Scientist: The target is RsfS, a ribosomal silencing factor from Bacteroidota: MTKKEIAVNPNPQSGGNLEDVIIQSLIEKNGIKICKIDLKKINHVFFDSFIICSGSSKTHVDTLSDFVQRNVRKVTHIHPSYVEGKSNGEWILIDYFNIIVHIFQEETRAFYEIEKLWSDAPIQEF

The starting binder is an antibody Fv: VH: QVQLVQSGAEVKKPGASVKVSCKAFGYDFIFEYSHWVRQAPGQGLEWVGWILMFIPRTNYAQKFQGRVTMTRDTSISTAYMELSRLRSDDTAVYYCARSPLSSGETDIWGQGTMVTVSS VL: DIQMTQSPSSVSASVGDRVTIACRASESVSNDLNWYQQRPGKAPQLLIYAASNLASGVPSRFSGSGSGTDFTLTINSLQPEDFATYYCQQDYSVPYTFGGGTKLEIK

A model of the two together, with the target as the first chain:
């Protein structure tokens, strides 16, 4: 399978709606420095986008994560394939197939610098 | 210094399983694929599959589907490949290799693990 | 699966020679073609990625060219340390298949 074949969302109809629900959920719970990295044209990457957000505390990171998942479930009926980092609270990763949501405490975000991994990937800020 | 260190050589009987480990040293970056590639004695390279390090997604060559399982433990920077129902033609050196998401190229390899399957 | 065919399977050459190794894909792989060097008893090492880009630390006497189905690796001014087996690999479509290898012997 090529990158294009692997990147296909198994629930394609809700893809664009899914991004909007995620972003609006982060905005509603006062997510900090919300951005989307568009990966559709990046070779050897099997995702359409990363959505990245900071929380001000471990509790805020947890709240952002829980609210995203609840709203996505209620609006789109989509469940994540995988969730990691809930016990830590420094970085929660939510795997929505072609969309990966990263919710960080700011220090951890600055360490990884995910925004800079692809110099040519479009970035949209919210 | 950045390197991948693999577990030691294994001798197995047909029908057994083997689990090879691959631990990264000198970095803590997890936005990468961990590839596995094997080489039978005197033969060329054969791609087995990959696992993503930051989420446990896998892709296996069809030839190994149903017999191979790749896992990872990010707390110790280690990827694993387990091959079951071994047969003599599984005798090979098994390599792990890193491929960053940003480049898609494989740029660091483990030293290899010899797996010998003999009746 | 995309089949990768290398030629020649082996070549003998002298220090200072120019050597060219060919790799053909059974269908287009765009520019998603890597070249590896493997010295006896060692893991492979990346030489060229995306058909023509030198990997970090690789001497400029190595070059890659081609796109689609036909690719070449060229070694200008062969050195004694270039004794090795060379593999192409496509990373366009899983499984990421390798060519059969070209063994370079230095006289």
């Amino acid at each position: 399978m090529t990158k294009k074949e692997i990147a296909v969302n198994p629930n394609p109809q809700s893809g664009g709606n899914l991004e909007d629900v995620i972003i609006q959920s982060l905005i509603e719970k006062n997510g900090i420095k919300i951005c989307k990295i568009d990966l559709k044209k990046i070779n050897h990457v099997f995702f359409d986008s990363f959505i990245i957000c900071s929380g001000s505390s471990k509790t805020h990171v947890d709240t952002l994560s829980d609210f995203v998942q609840r709203n996505v479930r209620k609006v789109t009926h989509i469940h994540p394939s995988y969730v990691e980092g809930k016990s830590n609270g420094e970085w929660i990763l939510i795997d929505y197939f072609n969309i990966i949501v990263h919710i960080f405490q700011e220090e951890t975000r600055a360490f990884y610098e995910i925004e800079k991994l692809w110099s040519d990937a479009p970035i949209q800020e919210f | 210094q950045v390197q991948l260190v693999q577990s030691g050589a294994e001798v197995k009987k047909p029908g057994a399983s083997v689990k090879v480990s691959c631990k990264a040293f000198g970095y803590d970056f997890i936005f990468e694929y961990s590839h596995w590639v094997r080489q039978a004695p005197g033969q060329g390279l054969e791609w087995v599959g990959w696992i993503l390090m930051f989420i446990p997604r896998t892709n296996y060559a069809q030839k190994f589907q149903g017999r191979v399982t790749m896992t990872r433990d990010t707390s110790i920077s280690t990827a694993y490949m387990e091959l079951s129902r071994l047969r003599s033609d599984d005798t090979a050196v098994y390599y792990c290799a890193r491929s960053p998401l940003s480049s898609g190229e494989t740029d660091i390899w483990g030293q290899g693990t010899m797996v010998t399957v003999s009746s | 699966d995309i089949q990768m065919t290398q030629s020649p399977s082996s070549v003998s050459a002298s220090v200072g020679d120019r050597v060219t190794i060919a790799c053909r894909a059974s269908e287009s792989v765009s520019n998603d073609l890597n070249w590896y060097q493997q010295r006896p008893g060692k893991a492979p090492q990346l030489l060229i990625y995306a058909a023509s880009n030198l990997a970090s630390g690789v001497p400029s006497r190595f070059s890659g060219s081609g796109s689609g189905t036909d690719f070449t690796l060229t070694i200008n001014s062969l050195q004694p340390e270039d004794f090795a087996t060379y593999y192409c690999q496509q990373d366009y479509s899983v499984p990421y298949t390798f060519g059969g290898g070209t063994k370079l012997e230095i006289k």

Where does it sit?

Colleague: Across target strands carrying Trp91, Asp95 and His102, helical residues including Tyr112 and Leu117, and the loop from Asn43 to Phe47. Numbering is sequential along each chain, not an antibody scheme. Every structure and binding effect here is computed, not measured. Each variant is made from, and compared with, the best design so far: the template.

Scientist: Any binding benefit from heavy Leu52Val?

Colleague: None. It's a large predicted liability. Leucine in this CDR-H2 position rests against target Phe47. Shorter valine may not reach, but the variant has no reliable pose to check.

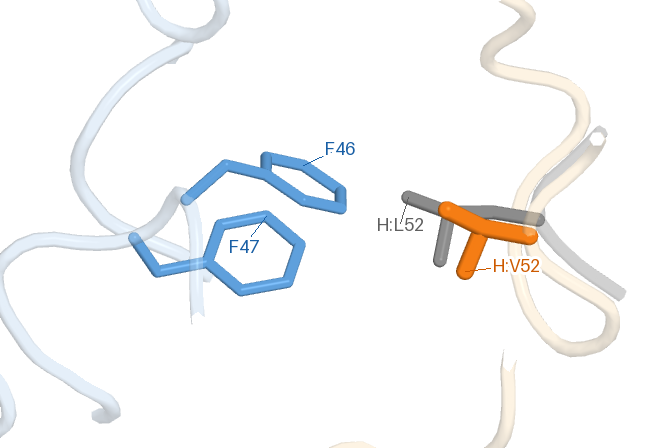
Heavy Leu52Val near target Phe46 and Phe47, with the old side chain gray, the new one orange and target residues blue. Here and below, any dashes link polar atoms that lie close in one sampled model; a bond that most other predictions lack is treated as absent in the text.

Scientist: Does heavy Arg57Leu outperform the template?

Colleague: No, it's predicted to underperform badly. The arginine forms a salt bridge with target Asp95, hydrogen-bonds to the Phe97 backbone and lies against Phe47 and Phe97. The variant's placement is uncertain, but leucine's side chain can supply neither polar interaction.

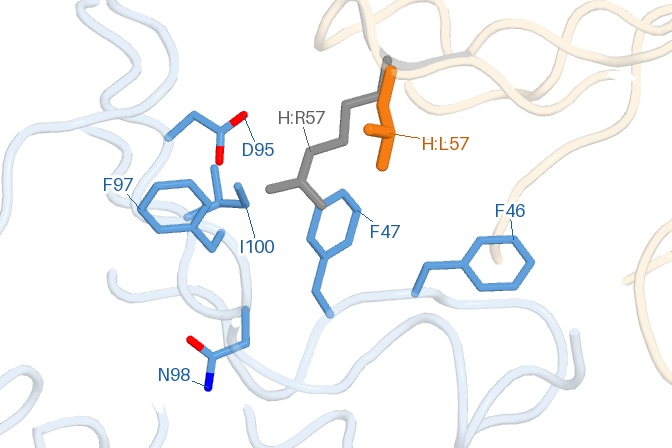
Heavy Arg57Leu, laid onto the template's pose, near target Phe47, Asp95 and Phe97.

Scientist: Choose a label for heavy Arg57Phe with light Ser93Gly: beneficial, detrimental or neutral.

Colleague: Strongly detrimental, by prediction, with no trustworthy pose. The serine only grazes target Met1 and Thr2, so I suspect the loss of arginine's polar bonds again, though the edits aren't separated.

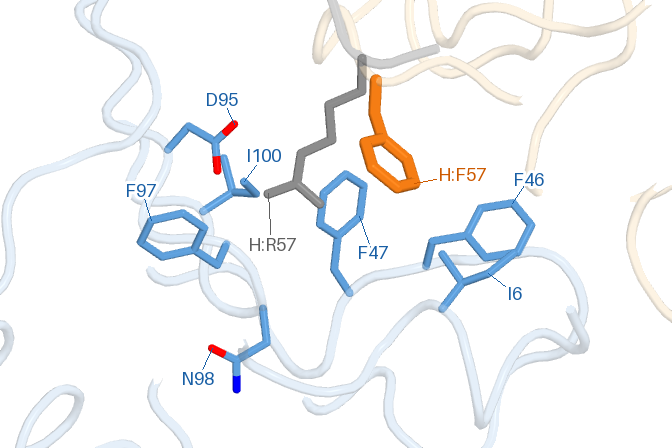
Heavy Arg57Phe, laid onto the template's pose, near target Phe47, Asp95 and Phe97.

Scientist: Any benefit from heavy Ser102Phe?

Colleague: None; predicted binding is far worse. This CDR-H3 serine nestles against target Leu117 and Trp118. A ring may not fit there, though no dependable pose confirms that.

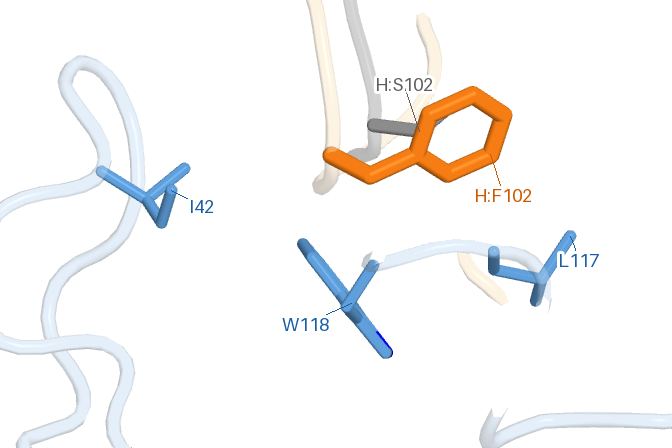
Heavy Ser102Phe beside target Leu117 and Trp118.

Scientist: Does light Val94Leu outperform the template?

Colleague: Yes, it's predicted to, and it carries forward. This CDR-L3 position keeps its backbone hydrogen bond with target Met1 and adds packing against Met1, Ile6 and Phe46. The extra carbon plausibly brings that hydrophobic patch within reach.

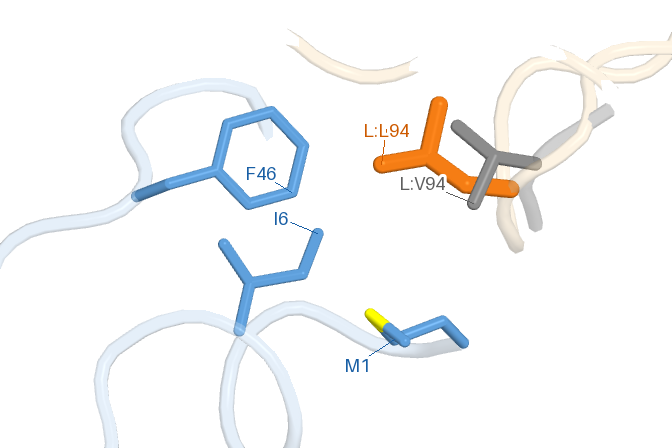
Light Val94Leu among target Met1, Ile6 and Phe46.

Scientist: Which label fits heavy Phe29Tyr with heavy Phe31Tyr?

Colleague: Beneficial, as modelled, and both CDR-H1 edits join the template. Heavy Tyr29 leaves target Leu117 for Tyr112, packing there and hydrogen-bonding to its backbone. Heavy Tyr31 gives up target Trp91 and Leu117 but gains a hydrogen bond to His102. The hydroxyls seem to suit polar partners within this aromatic patch, even though heavy Leu101 loses backbone bonds to target His44 and Trp118. The credit belongs to the pair.

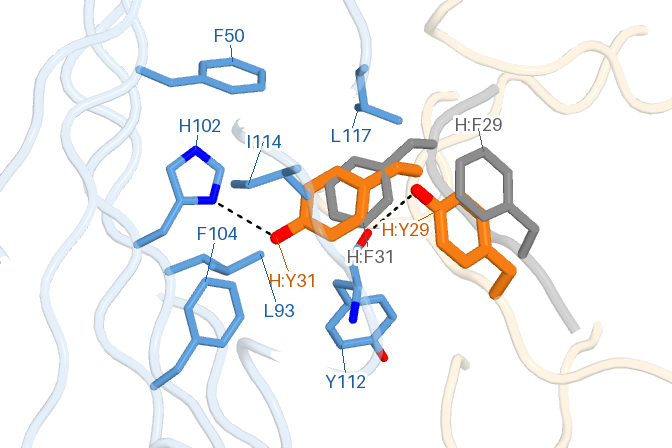
Heavy Phe29Tyr and Phe31Tyr near target His102, Tyr112, Ile114 and Leu117.

Scientist: Any benefit from heavy Tyr29Phe with light Tyr96Phe?

Colleague: None. It's a predicted liability. Heavy Phe29 meets target Tyr112 and Leu117 but lacks the hydrogen bond. Light residue 96 loses its faint contact with target His44 and Phe46, and light Asp91 loses its backbone bond to His44. Either missing hydroxyl could matter.

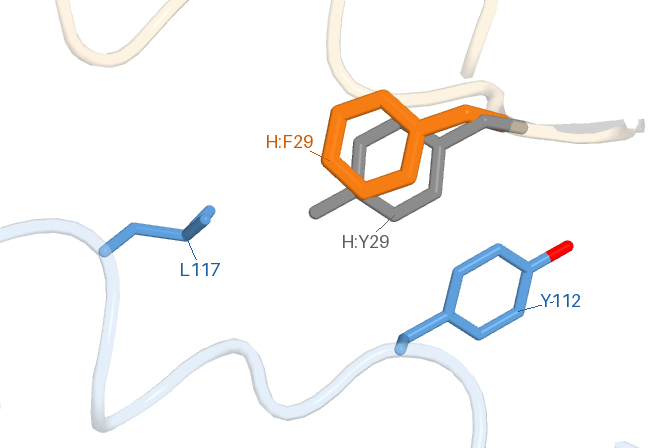
Heavy Tyr29Phe beside target Tyr112 and Leu117.

Scientist: Does heavy Asp28Thr outperform the template?

Colleague: No, its computed binding falls far short. Both residues only skim the target, but heavy Tyr29 and Tyr31 now lose their hold on target Tyr112. The aspartate may help position CDR-H1.

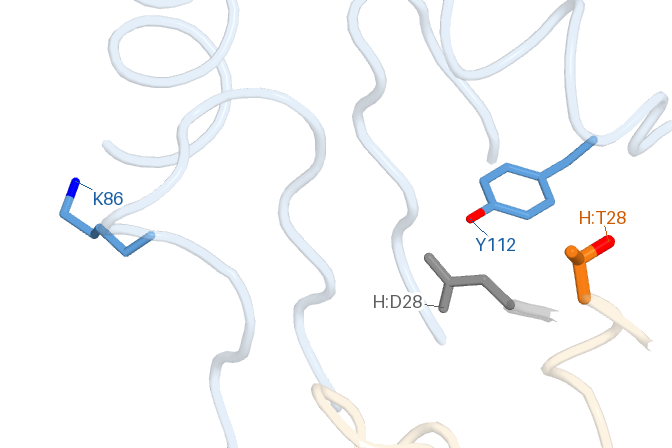
Heavy Asp28Thr near target Lys86 and Tyr112.

Scientist: Your label for heavy Tyr29Thr with heavy Leu101Ala?

Colleague: Severely detrimental, in the prediction. In the template, the tyrosine bonds to target Tyr112 and the leucine leans on Phe50 and Trp118. Shortening both probably strips those contacts, but no convincing pose emerges.

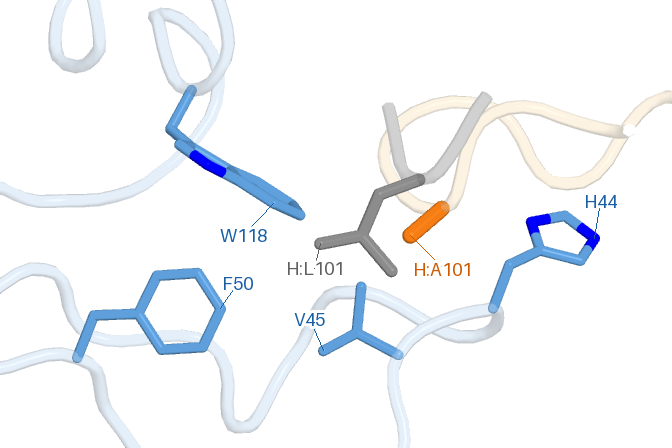
Heavy Leu101Ala near target Phe50 and Trp118.

Scientist: Does binding gain from heavy Tyr31Phe with light Ser93Thr?

Colleague: No, it's expected to suffer. Phenylalanine regains target Trp91 and Leu117 but forfeits the His102 hydrogen bond, while threonine stays peripheral. The lost bond may contribute, as may packing lost by heavy Ile55 and Leu101.

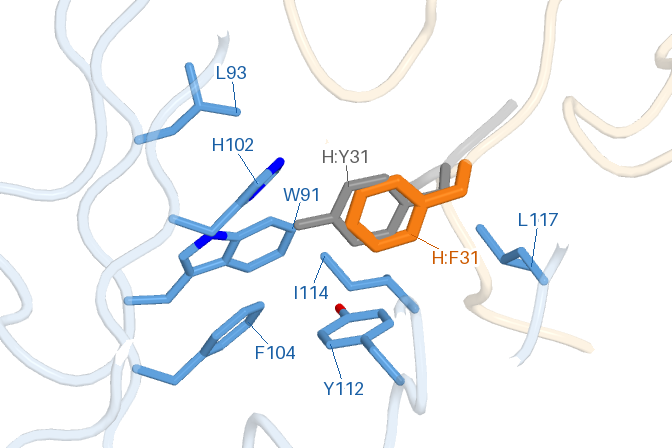
Heavy Tyr31Phe near target Trp91, His102, Tyr112 and Leu117.

Scientist: Does light Asp32Tyr outperform the template?

Colleague: Yes, it outperforms in the model and becomes the template. This CDR-L1 position extends its contact from target His44 to Asn43 too, and light Tyr92 gains a backbone bond to Asn43. The ring probably covers this loop better than the short aspartate, although light Leu94 loses target Ile6.

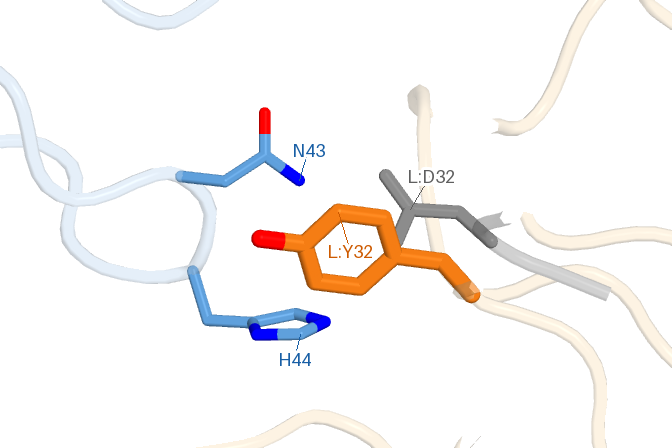
Light Asp32Tyr beside target Asn43 and His44.

Scientist: Is heavy Gly104Ala beneficial, detrimental or neutral?

Colleague: Detrimental, as computed. Glycine's backbone bond to target His44 disappears, and alanine makes no stable contact instead. Heavy Tyr29 also lets go of target Tyr112, suggesting a shift beyond CDR-H3.

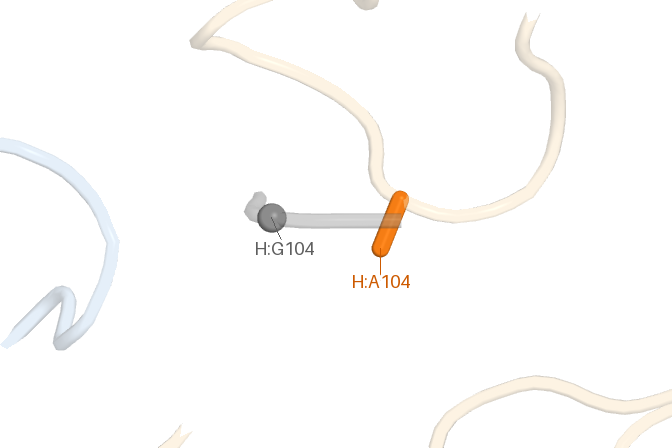
Heavy Gly104Ala, with the old binder laid onto the new pose and no target residue close enough to draw.

Scientist: Any benefit from heavy Tyr29Val?

Colleague: None; it's a modelled liability. Valine loses both the packing and the hydrogen bond at target Tyr112, and heavy Tyr31 slips off that residue too. Tyrosine's reach and hydroxyl apparently help seat the loop.

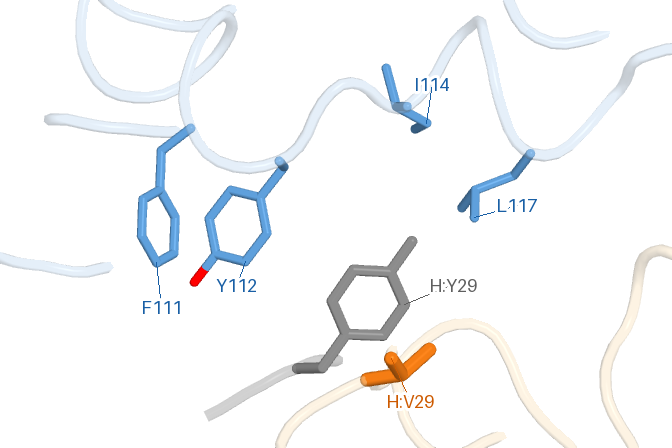
Heavy Tyr29Val near target Phe111, Tyr112 and Leu117.

Scientist: Does heavy Ile30Pro with heavy Tyr31Phe outperform the template?

Colleague: No, they're predicted to perform alike, so the template stays. Proline keeps isoleucine's contacts with target Trp91 and Tyr112. Phenylalanine drops the His102 hydrogen bond but reaches Trp91, and heavy Leu101 regains its backbone bond to target Trp118. So losing this hydroxyl can apparently be offset.

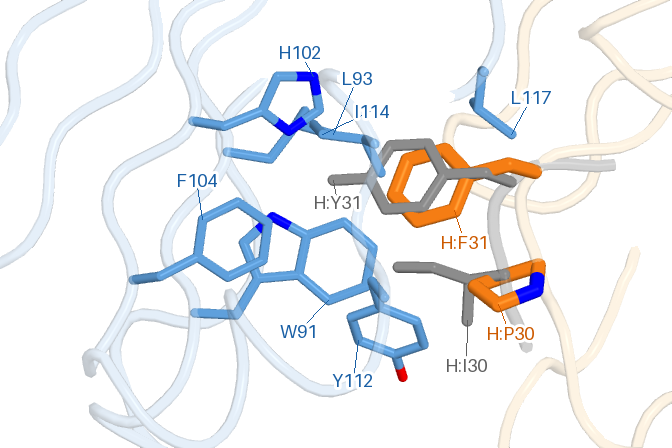
Heavy Ile30Pro and Tyr31Phe near target Trp91, His102 and Tyr112.

Scientist: Choose a label for heavy Leu101Phe.

Colleague: Detrimental to predicted binding. The ring keeps target Phe50 and Trp118 and adds Val45 and Phe47, but both it and heavy Ser102 lose target Leu117. The added bulk may displace CDR-H3 from that helix.

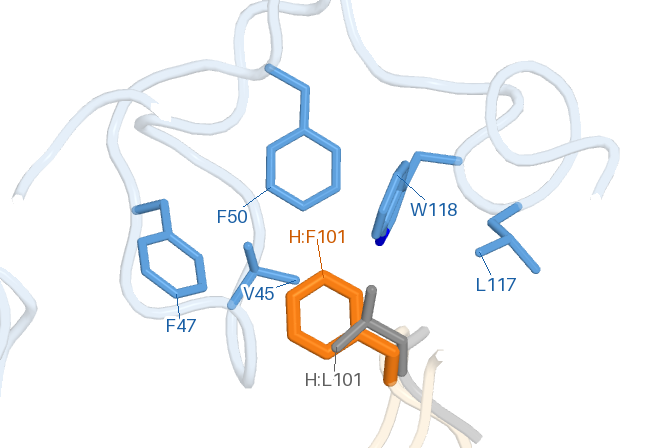
Heavy Leu101Phe among target Val45, Phe47, Phe50, Leu117 and Trp118.

Scientist: Any benefit from heavy Gly104Trp with light Leu94Arg?

Colleague: None. Together they're a predicted liability. Tryptophan replaces the backbone bond to target His44 with packing. Arginine forms a salt bridge with target Glu5 but abandons Met1 and Phe46. The new contacts seemingly don't repay the losses, though either edit could be responsible.

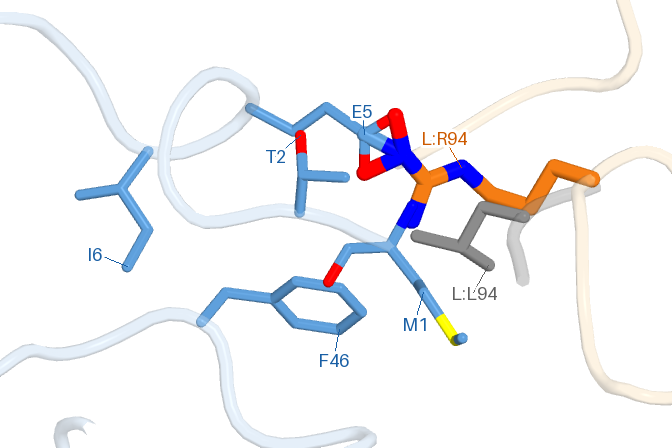
Light Leu94Arg near target Met1, Glu5 and Phe46.

Scientist: Does heavy Gly104Gln outperform the template?

Colleague: No, their computed binding is about equal, and glycine stays. Glutamine loses the backbone bond to target His44 but lies against that residue, perhaps compensating as alanine cannot.

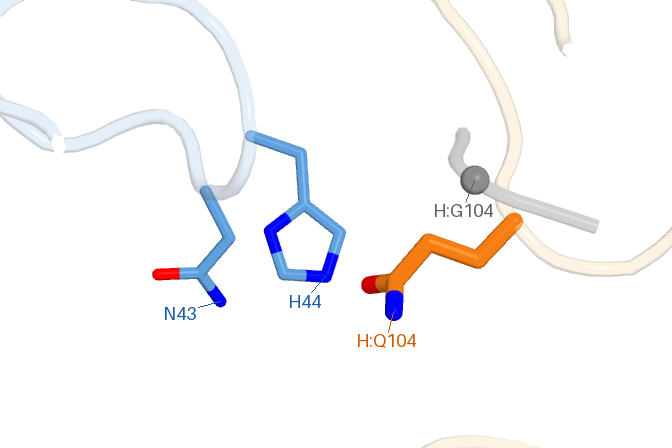
Heavy Gly104Gln beside target Asn43 and His44.

Scientist: Which design is best overall?

Colleague: The one carrying heavy Phe29Tyr and Phe31Tyr with light Asp32Tyr and Val94Leu. Its predicted binding is far better than the starting design's, and its interface is modelled with confidence: VH: QVQLVQSGAEVKKPGASVKVSCKAFGYDYIYEYSHWVRQAPGQGLEWVGWILMFIPRTNYAQKFQGRVTMTRDTSISTAYMELSRLRSDDTAVYYCARSPLSSGETDIWGQGTMVTVSS VL: DIQMTQSPSSVSASVGDRVTIACRASESVSNYLNWYQQRPGKAPQLLIYAASNLASGVPSRFSGSGSGTDFTLTINSLQPEDFATYYCQQDYSLPYTFGGGTKLEIK

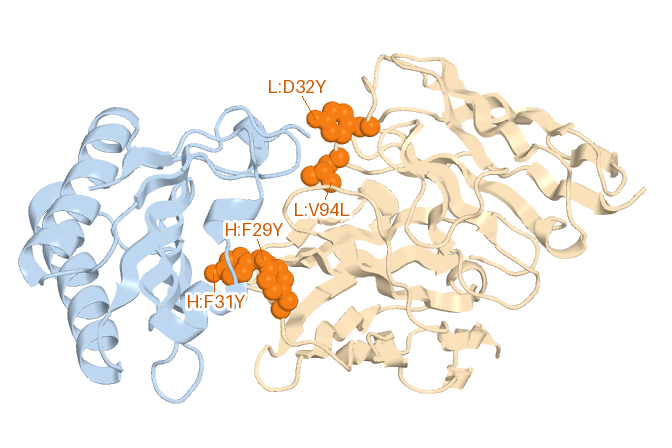
The final complex, target pale blue and binder pale orange, with side chains that differ from the start as orange spheres.

Scientist: So what does this target want from a binder?

Colleague: The predictions favor hydrophobic packing with well-placed polar bonds. On the heavy chain, that means Leu52 against target Phe47, Arg57 paired with target Asp95, and Leu101 and a small Ser102 against target Leu117 and Trp118. Heavy Tyr29 suits target Tyr112, apparently supported by heavy Asp28. Heavy Tyr31 suits target His102, though phenylalanine does as well alongside heavy Pro30. On the light chain, they favor Tyr32 over target Asn43 and His44, and Leu94 by target Met1 and Phe46.

They disfavor shortening heavy 29 or 52, making heavy 57 hydrophobic, and putting phenylalanine at heavy 101 or 102, threonine at heavy 28 or alanine at heavy 104, where glycine and glutamine both serve.